# Binder substitutions against a heavy metal-responsive regulator

The target is a heavy metal-responsive transcriptional regulator from a Chloroflexota bacterium.

Target sequence: MSKPRDRLRIGDVARESGVSVKALRYYETLGLVSPSGRTEAGYRLYSDDSLDRLRFVHQAQALGLPLRDIGEIIRIREGGRTPCEHVRGLVARQITALDAKVEQLDDLRRRLVALQSSLQQSDNGQLAAGIICPCLQAESEHSSVNGQHRAEPGLARHWTGRGPSTVTA

Starting minibinder: NSYYALMMEMALENEDVETFQAQALFFADANGVFADDDNDDAPIDEDMAKIEKWVKKNAKEFPNLLEAFEQYKEQLKLAKKKAKAAQ

Predicted starting complex, target first:
């Protein structure tokens, strides 16, 4: 078993972690990584523990965790506690946030599908002759900001030509 | 590339300028923005300005990143104002 290293220079750490020197220095200014010591000339020295921490920070950031949450995990571990429960909470919150974004995108997708169906049913020739998209045209012509809440890019009103509406996804 | 844009946008939604800066540095490394730069000690604001300039030159490949940098600059101004007012 090799001894833990404790005299790595910044270039060695960057190369072994896959993190640029600029990013490493930025993490250091934020207190997420610290040198383990210095040479007599003042050059920073890093340990295998510093390298492990840098790899953790890099991996957690790649999963989309904010730097402040990553810092909190590190602080818990430095306090001699296992951060498993805190990490579970952070992951659950991140998943919930991503699920909300997926639902927002899926809702937009469903509304576009409904608009597409409406355009097909509204005799494309008549609607296309003077108006490319009746719902966008109706939104533009309203220019209403008072209680008529058709501000979202949706169907404005019953301008689909009274045909069957297939606006459901 | 769309991964970095997503991460930068999520940082903006959280008003987290530091996470935005770190993600922008990853973006820069992945795209070689600093390949000929020998100043690893530049202030972060200087590095961010270089990244933004690069994004402007390459805007076709990275739609929305220009707008992301504009939002970041507004959030950075607010963060600096808050820090100054707390002094």
């Amino acid at each position: 078993m090799s001894k833990p290293r404790d005299r790595l220079r910044i270039g060695d750490v960057a190369r072994e972690s896959g993190v640029s020197v600029k990013a490493l220095r930025y993490y250091e200014t934020l207190g997420l990584v610290s040198p383990s010591g210095r040479t007599e000339a003042g050059y920073r020295l890093y340990s295998d523990d510093s390298l492990d921490r840098l790899r953790f920070v890099h991996q957690a950031q790649a999963l989309g965790l904010p730097l402040r949450d990553i810092g909190e995990i590190i602080r818990i571990r430095e306090g001699g506690r296992t951060p498993c429960e805190h990490v579970r909470g952070l992951v659950a919150r991140q998943i919930t946030a991503l699920d909300a974004k997926v639902e927002q995108l899926d809702d937009l997708r469903r509304r576009l599908v409904a608009l597409q169906s409406s355009l097909q049913q509204s005799d494309n020739g008549q609607l296309a002759a003077g108006i490319i998209c009746p719902c966008l045209q109706a939104e533009s012509e309203h220019s209403s900001v008072n209680g008529q809440h058709r501000a979202e890019p949706g169907l404005a009103r019953h301008w689909t030509g009274r045909g069957p509406s297939t606006v459901t996804a | 590339n769309s991964y970095y844009a997503l991460m930068m946008e999520m940082a903006l939604e959280n008003e987290d300028v530091e996470t935005f800066q770190a993600q922008a540095l990853f973006f820069a490394d992945a795209n070689g923005v600093f390949a000929d730069d020998d100043n690893d000690d530049a202030p972060i604001d200087e590095d961010m300005a270089k990244i933004e300039k690069w994004v402007k030159k390459n805007a076709k490949e990275f739609p929305n990143l220009l707008e992301a940098f504009e939002q970041y600059k507004e959030q950075l101004k607010l963060a600096k104002k808050k820090a100054k007012a707390a002094q």

All structures here are computer models, and all binding effects are predicted from them rather than measured.

## Around target Val21, Lys22, Tyr26 and Gln61

Problem. Say we engineer Ala22Thr + Asp40Tyr into the binder. Ala22, in helix 2, rests on target Tyr26, and loop residue Asp40 on target Val21. Is the prediction gain, loss, or no real change?

Solution. Loss, so the starting design remains the running best. Thr22 adds target Tyr27 and a hydrogen bond to Gln61, while Tyr40 adds target Arg25. These extra contacts do not explain the result.

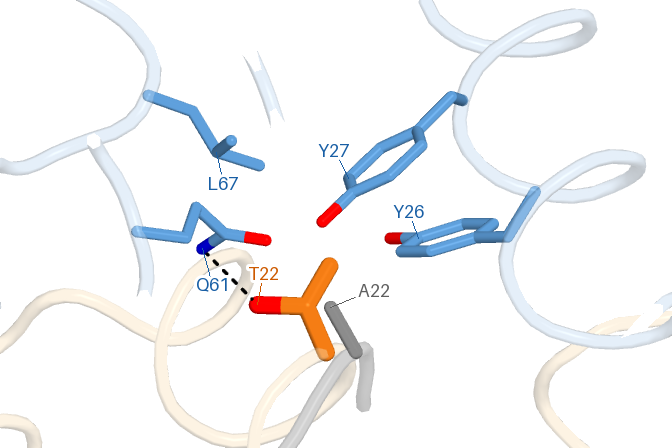
Ala22Thr beside target Tyr26, Tyr27 and Gln61, with the old side chain gray, the new one orange and target residues blue. Here and below, any dashes link polar atoms that lie close in one sampled model; a bond that most other predictions lack is treated as absent in the text.

Problem. Binder Asp47, in helix 3, forms a salt bridge with target Lys22; Asn64, in helix 4, has no stable contact. Should Asp47Asn + Asn64Lys be expected to gain binding?

Solution. Yes, predicted binding improves, and both substitutions carry forward. Asn47 hydrogen-bonds to target Lys22, while Lys64 stays unengaged. New salt bridges join binder Asp37 to target Lys22 and binder Asp41 to target Arg44. Removing one acid may free Lys22 for another, though neither substitution is tested alone.

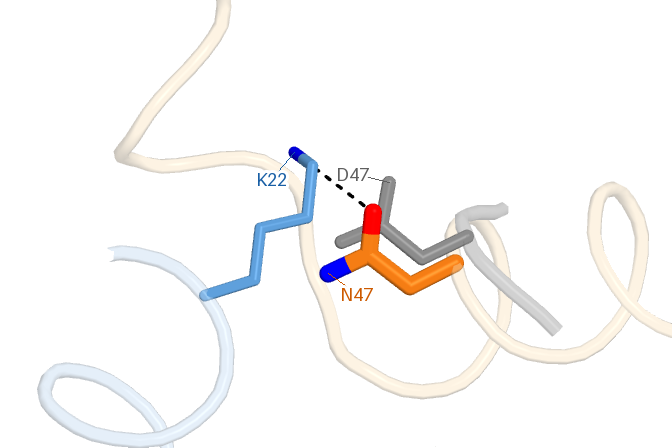
Asp47Asn beside target Lys22.

Problem. Binder Gln23, in helix 2, lies against target Gln61 and hydrogen-bonds to its backbone. Is Gln23Tyr predicted to hurt binding?

Solution. No, it is essentially neutral and is not kept. The binder shifts, but tyrosine reproduces both interactions, apparently adding nothing.

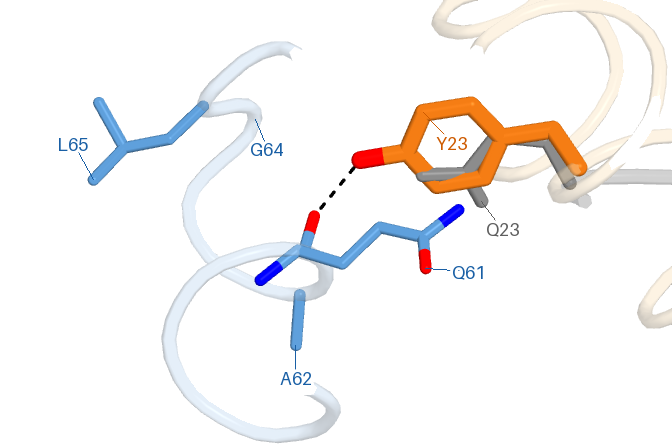
Gln23Tyr near target Gln61 and Ala62.

## Target Lys101 and the Ser20 to Tyr26 stretch

Problem. Say we introduce Glu13Leu + Asp40Tyr. Binder Glu13, in helix 1, pairs with target Lys101, and binder Asp40 touches target Val21. Does modelled binding rise, fall or hold?

Solution. It falls sharply. The binder cannot be placed reliably, so its new contacts are unknown. Leucine cannot form a salt bridge, a plausible cost, but Tyr40 may contribute too.

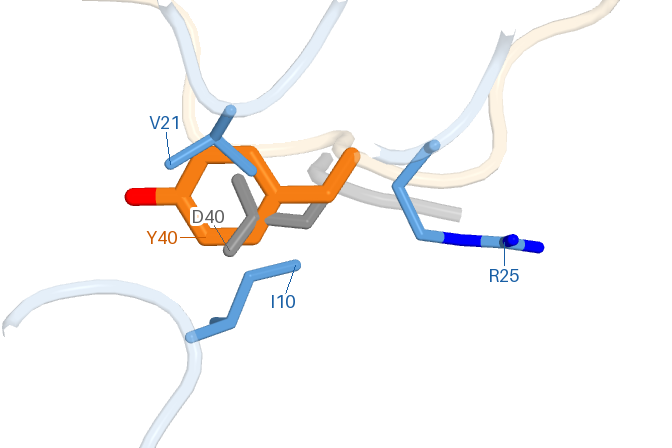
Asp40Tyr near target Ile10, Val21 and Arg25.

Problem. Binder Leu6, in helix 1, grazes target Leu98 and Lys101, while binder Asp40 meets target Val21. Should Leu6Asn + Asp40Met count as a predicted gain-of-binding variant?

Solution. No, it loses predicted binding. Met40 reaches target Ile10 as well as Val21, but Asn6 finds no lasting partner. The binder moves, separating its Tyr3 from target Ala62 and its Gln23 from target Gln61. Those losses may outweigh the added hydrophobic contact.

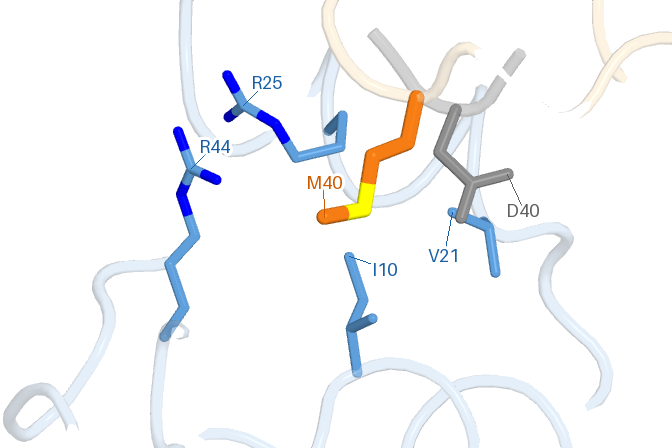
Asp40Met near target Ile10 and Val21.

Problem. Binder Asp29, in helix 2, sits against target Ser20. Before Asp29Tyr goes on an order sheet, should we expect binding to suffer?

Solution. No, it is essentially neutral. Tyr29 still touches target Ser20, suggesting a tolerant position, although binder Asp41 loses its bridge to target Arg44. The running best stands.

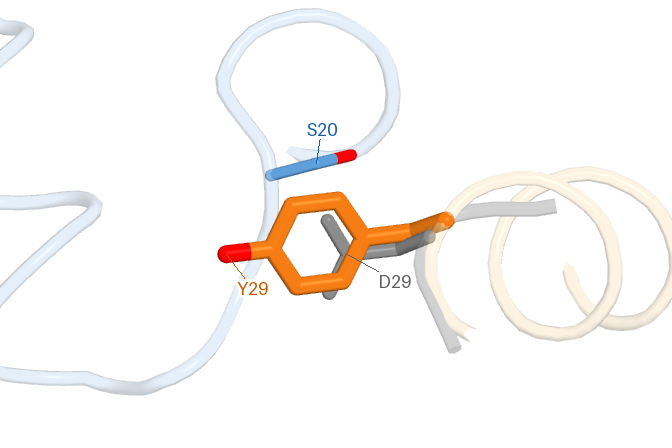
Asp29Tyr beside target Ser20.

Problem. Say we make Leu25Ile in helix 2, where leucine contacts target Lys22, Ala23 and Tyr26. Predicted gain, loss, or no real change?

Solution. No real change, and leucine stays. Isoleucine covers the same residues, probably because its size and hydrophobicity are similar. Elsewhere, binder Glu18 and Asp29 gain hydrogen bonds while binder Gln23 loses packing.

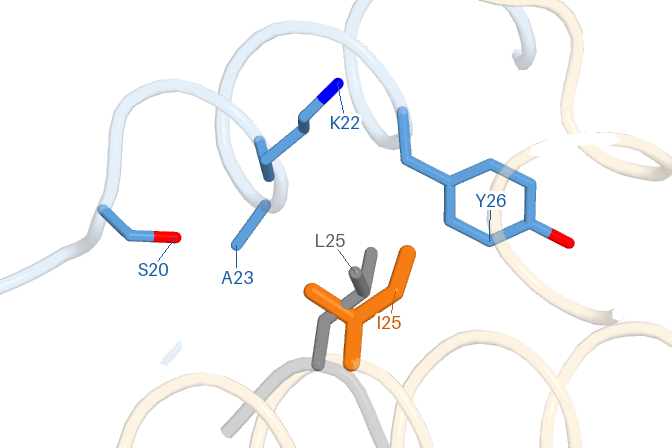
Leu25Ile against target Lys22, Ala23 and Tyr26.

Problem. Binder Phe34, in a loop, leans on target Lys22. Should Phe34Pro be expected to gain binding?

Solution. No, the predicted loss is large. Pro34 makes no lasting contact and the binder shifts, losing the Asn39 backbone hydrogen bond to target Lys22 and the Asp40 contact with target Val21. The ring probably braces the loop against lysine's hydrocarbon stem, and proline may also distort the backbone.

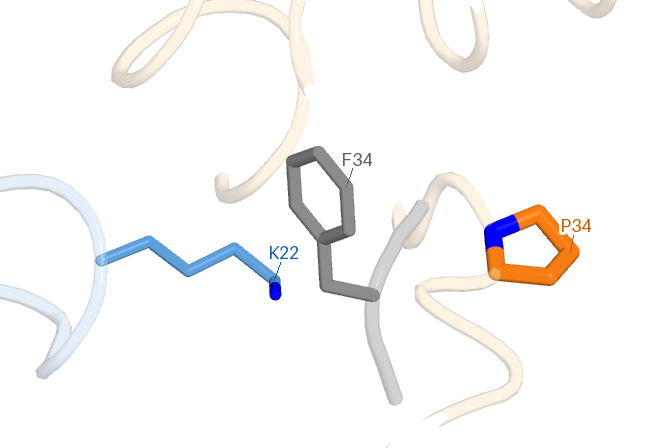
Phe34Pro beside target Lys22.

## Target Gln61 to Arg68 and the basic patches

Problem. Binder Tyr3, in the N-terminal loop, touches target Ala62 and hydrogen-bonds to its backbone. Does Tyr3Pro hurt modelled binding?

Solution. No, it is essentially neutral and is not adopted. Pro3 disengages, while binder Met7 settles against target Gly64. Either that compensates or the tyrosine contributes little.

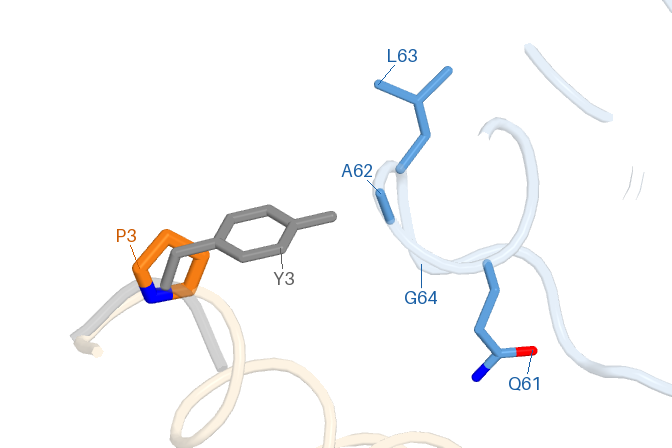
Tyr3Pro near target Ala62 and Gly64.

Problem. Say we engineer Asp41Asn + Ile44Lys. Binder loop residue Asp41 bridges target Arg25 and Arg44; binder Ile44, in helix 3, rests on target Tyr26. Which way does predicted binding move, if at all?

Solution. Down. Asn41 trades the salt bridges for a hydrogen bond to target Arg25, while Lys44 still meets target Tyr26. Binder Leu25 leaves target Lys22, though binder Glu18 and Asp29 gain hydrogen bonds. Both substitutions make the binder more positive, which probably suits this basic surface poorly.

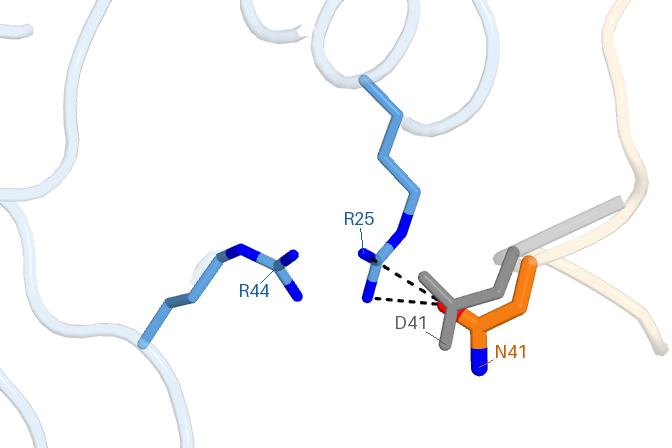
Asp41Asn facing target Arg25 and Arg44.

Problem. Binder Glu13 forms a salt bridge from helix 1 to target Lys101. Is Glu13Asp a predicted gain-of-binding variant?

Solution. No, it is neutral, and glutamate stays. The shorter acid keeps the bridge, suggesting that charge matters more than reach here.

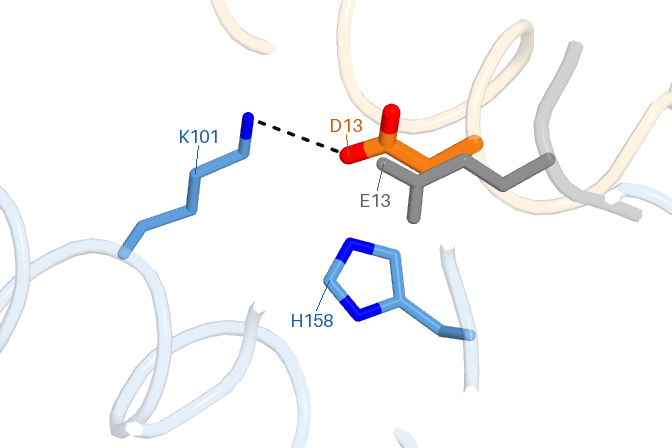
Glu13Asp with target Lys101 and His158.

Problem. Binder Met10, in helix 1, contacts target Ala97 and Leu98. Binder Thr19, in helix 2, touches target Pro66 and hydrogen-bonds to the Leu67 backbone. Is Met10Gln + Thr19Leu expected to hurt binding?

Solution. Yes, predicted binding suffers. Gln10 instead hydrogen-bonds to target Gln94, and Leu19 lies against target Gln61 and Gly64. Binder Gln23 swaps packing for another hydrogen bond to Gln61. Losing either methionine's hydrophobic contact or threonine's hydroxyl could be responsible.

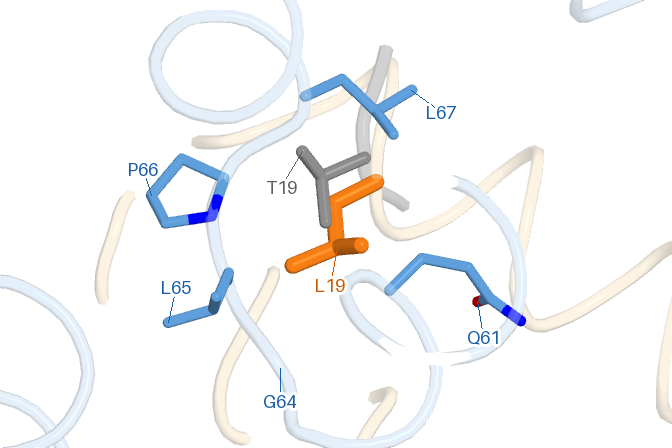
Thr19Leu near target Gln61, Gly64, Pro66 and Leu67.

Problem. Say we introduce Gln23Trp, replacing the helix 2 glutamine that touches target Gln61 and bonds to its backbone. Predicted gain, loss, or no real change?

Solution. Gain, and Trp23 joins the running best. It gives up the hydrogen bond but covers target Gln61 and Ala62, while the binder shifts and its Tyr3 stops packing against Ala62. Since tyrosine at position 23 is neutral, the benefit probably comes from tryptophan's broader surface rather than aromaticity alone.

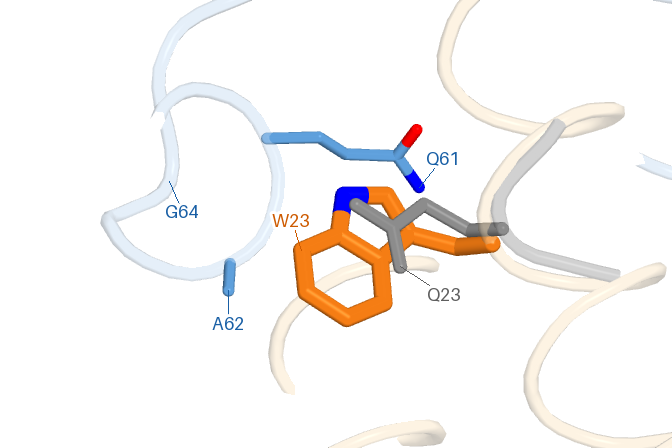
Gln23Trp against target Gln61 and Ala62.

Problem. In the binder's loops, Asp16 brushes target Pro66 and Arg68, and Phe34 rests on target Lys22. Should Asp16Arg + Phe34Ile be expected to gain binding?

Solution. No, predicted binding drops steeply. Arg16 touches target Pro66 but brings positive charge near Arg68. Ile34 still meets target Lys22, yet the binder shifts, and its Ala22, Asp37 and Asp40 lose target Leu67, Lys22 and Val21, respectively. Repulsion and a disturbed loop are both plausible causes.

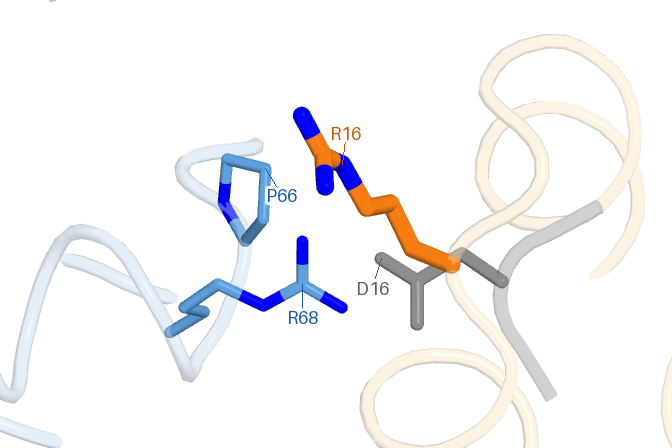
Asp16Arg near target Pro66 and Arg68.

## Between target Tyr26 and His58

Problem. Binder Leu12, in helix 1, has no stable contact. Binder Ala22 nestles against target Tyr26 and Leu67, its backbone hydrogen-bonded to target Gln61. Would Leu12Val + Ala22Ser hurt predicted binding?

Solution. Yes, it suffers. Val12 remains unengaged; Ser22 keeps the packing and hydrogen-bonds to target Gln61. Serine and threonine both appear in losing variants, hinting that a hydroxyl fits poorly here, though neither is tested alone.

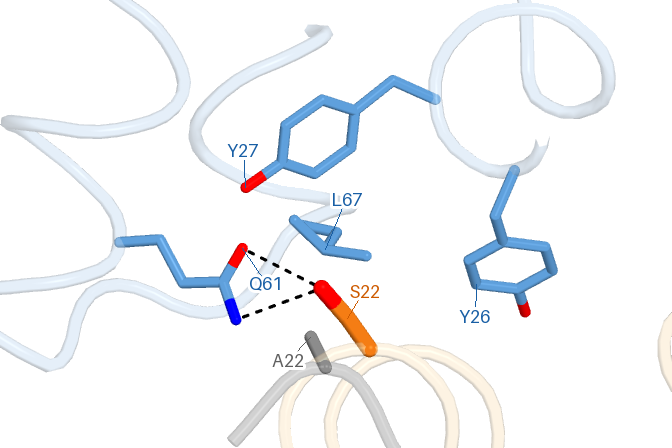
Ala22Ser among target Tyr26, Gln61 and Leu67.

Problem. Say we engineer Ser2Pro + Phe26Asp. Binder loop residue Ser2 has no lasting partner; binder Phe26, in helix 2, contacts target Ala23, Tyr27, His58 and Gln61. Does modelled binding rise, fall or hold?

Solution. It rises, and both substitutions carry forward. Asp26 hydrogen-bonds to target His58 and Gln61, while Pro2 stays unengaged. Binder Leu6 settles onto target Lys101, as binder Tyr3 and Leu25 lose target Ala62 and Ala23, respectively. Satisfying polar partners may outweigh the ring's packing, although a contribution from Pro2 cannot be excluded.

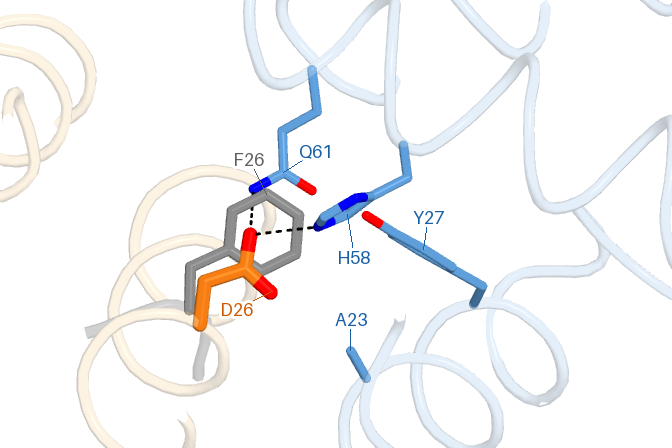
Phe26Asp among target Ala23, Tyr27, His58 and Gln61.

Problem. Binder Asp26 now bonds to target His58 and Gln61, and binder Ile44 touches target Tyr26. Is Asp26Glu + Ile44Val a predicted gain-of-binding variant?

Solution. No, it loses predicted binding. Glu26 drops those hydrogen bonds and, along with binder Leu25, touches target Ala23. Val44 retains target Tyr26. The longer acid probably misses its partners, though the smaller valine may also cost something.

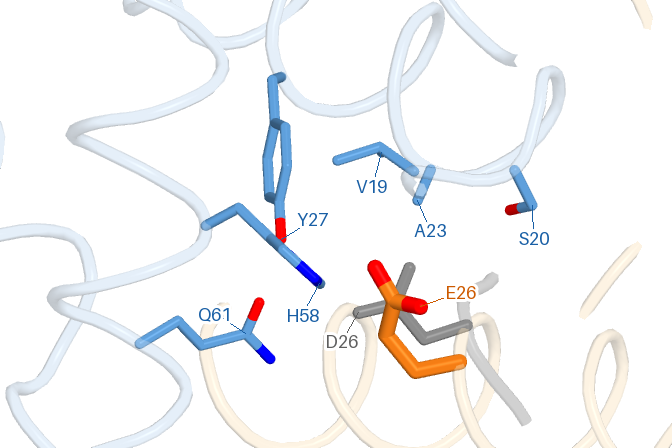
Asp26Glu near target Ala23, His58 and Gln61.

## The whole interface

The overall best design carries Ser2Pro + Gln23Trp + Phe26Asp + Asp47Asn + Asn64Lys. It has a confidently modelled interface and is predicted to bind far better than the start.

Final sequence: NPYYALMMEMALENEDVETFQAWALDFADANGVFADDDNDDAPIDENMAKIEKWVKKNAKEFPKLLEAFEQYKEQLKLAKKKAKAAQ

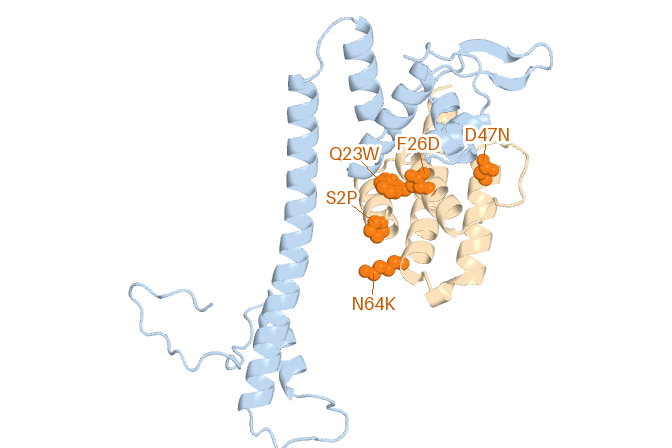
The final complex, with the target pale blue, the binder pale orange and side chains that differ from the start as orange spheres.

On binder helix 2, the predictions favor tryptophan at 23 over target Gln61 and Ala62, the only gain isolated to one substitution. Paired substitutions suggest a short acid at 26 for target His58 and Gln61, alanine at 22 against target Tyr26 and Leu67, and threonine at 19 for the Leu67 backbone. Binder position 25 accepts leucine or isoleucine, and positions 3 and 29 tolerate the replacements tried.

Facing target Lys22, Arg25 and Arg44, they favor a binder loop with aromatic Phe34 and acidic Asp37, Asp40 and Asp41, followed by hydrophobic Ile44 and neutral Asn47. On helix 1, they favor hydrophobic Met10 against target Leu98 and either acid at 13 for target Lys101.

They argue against proline at binder position 34 and, less certainly because the substitutions come in pairs, isoleucine at 34, bulk at 40, hydroxyls at 22, a longer acid at 26 and added positive charge near the target's arginines.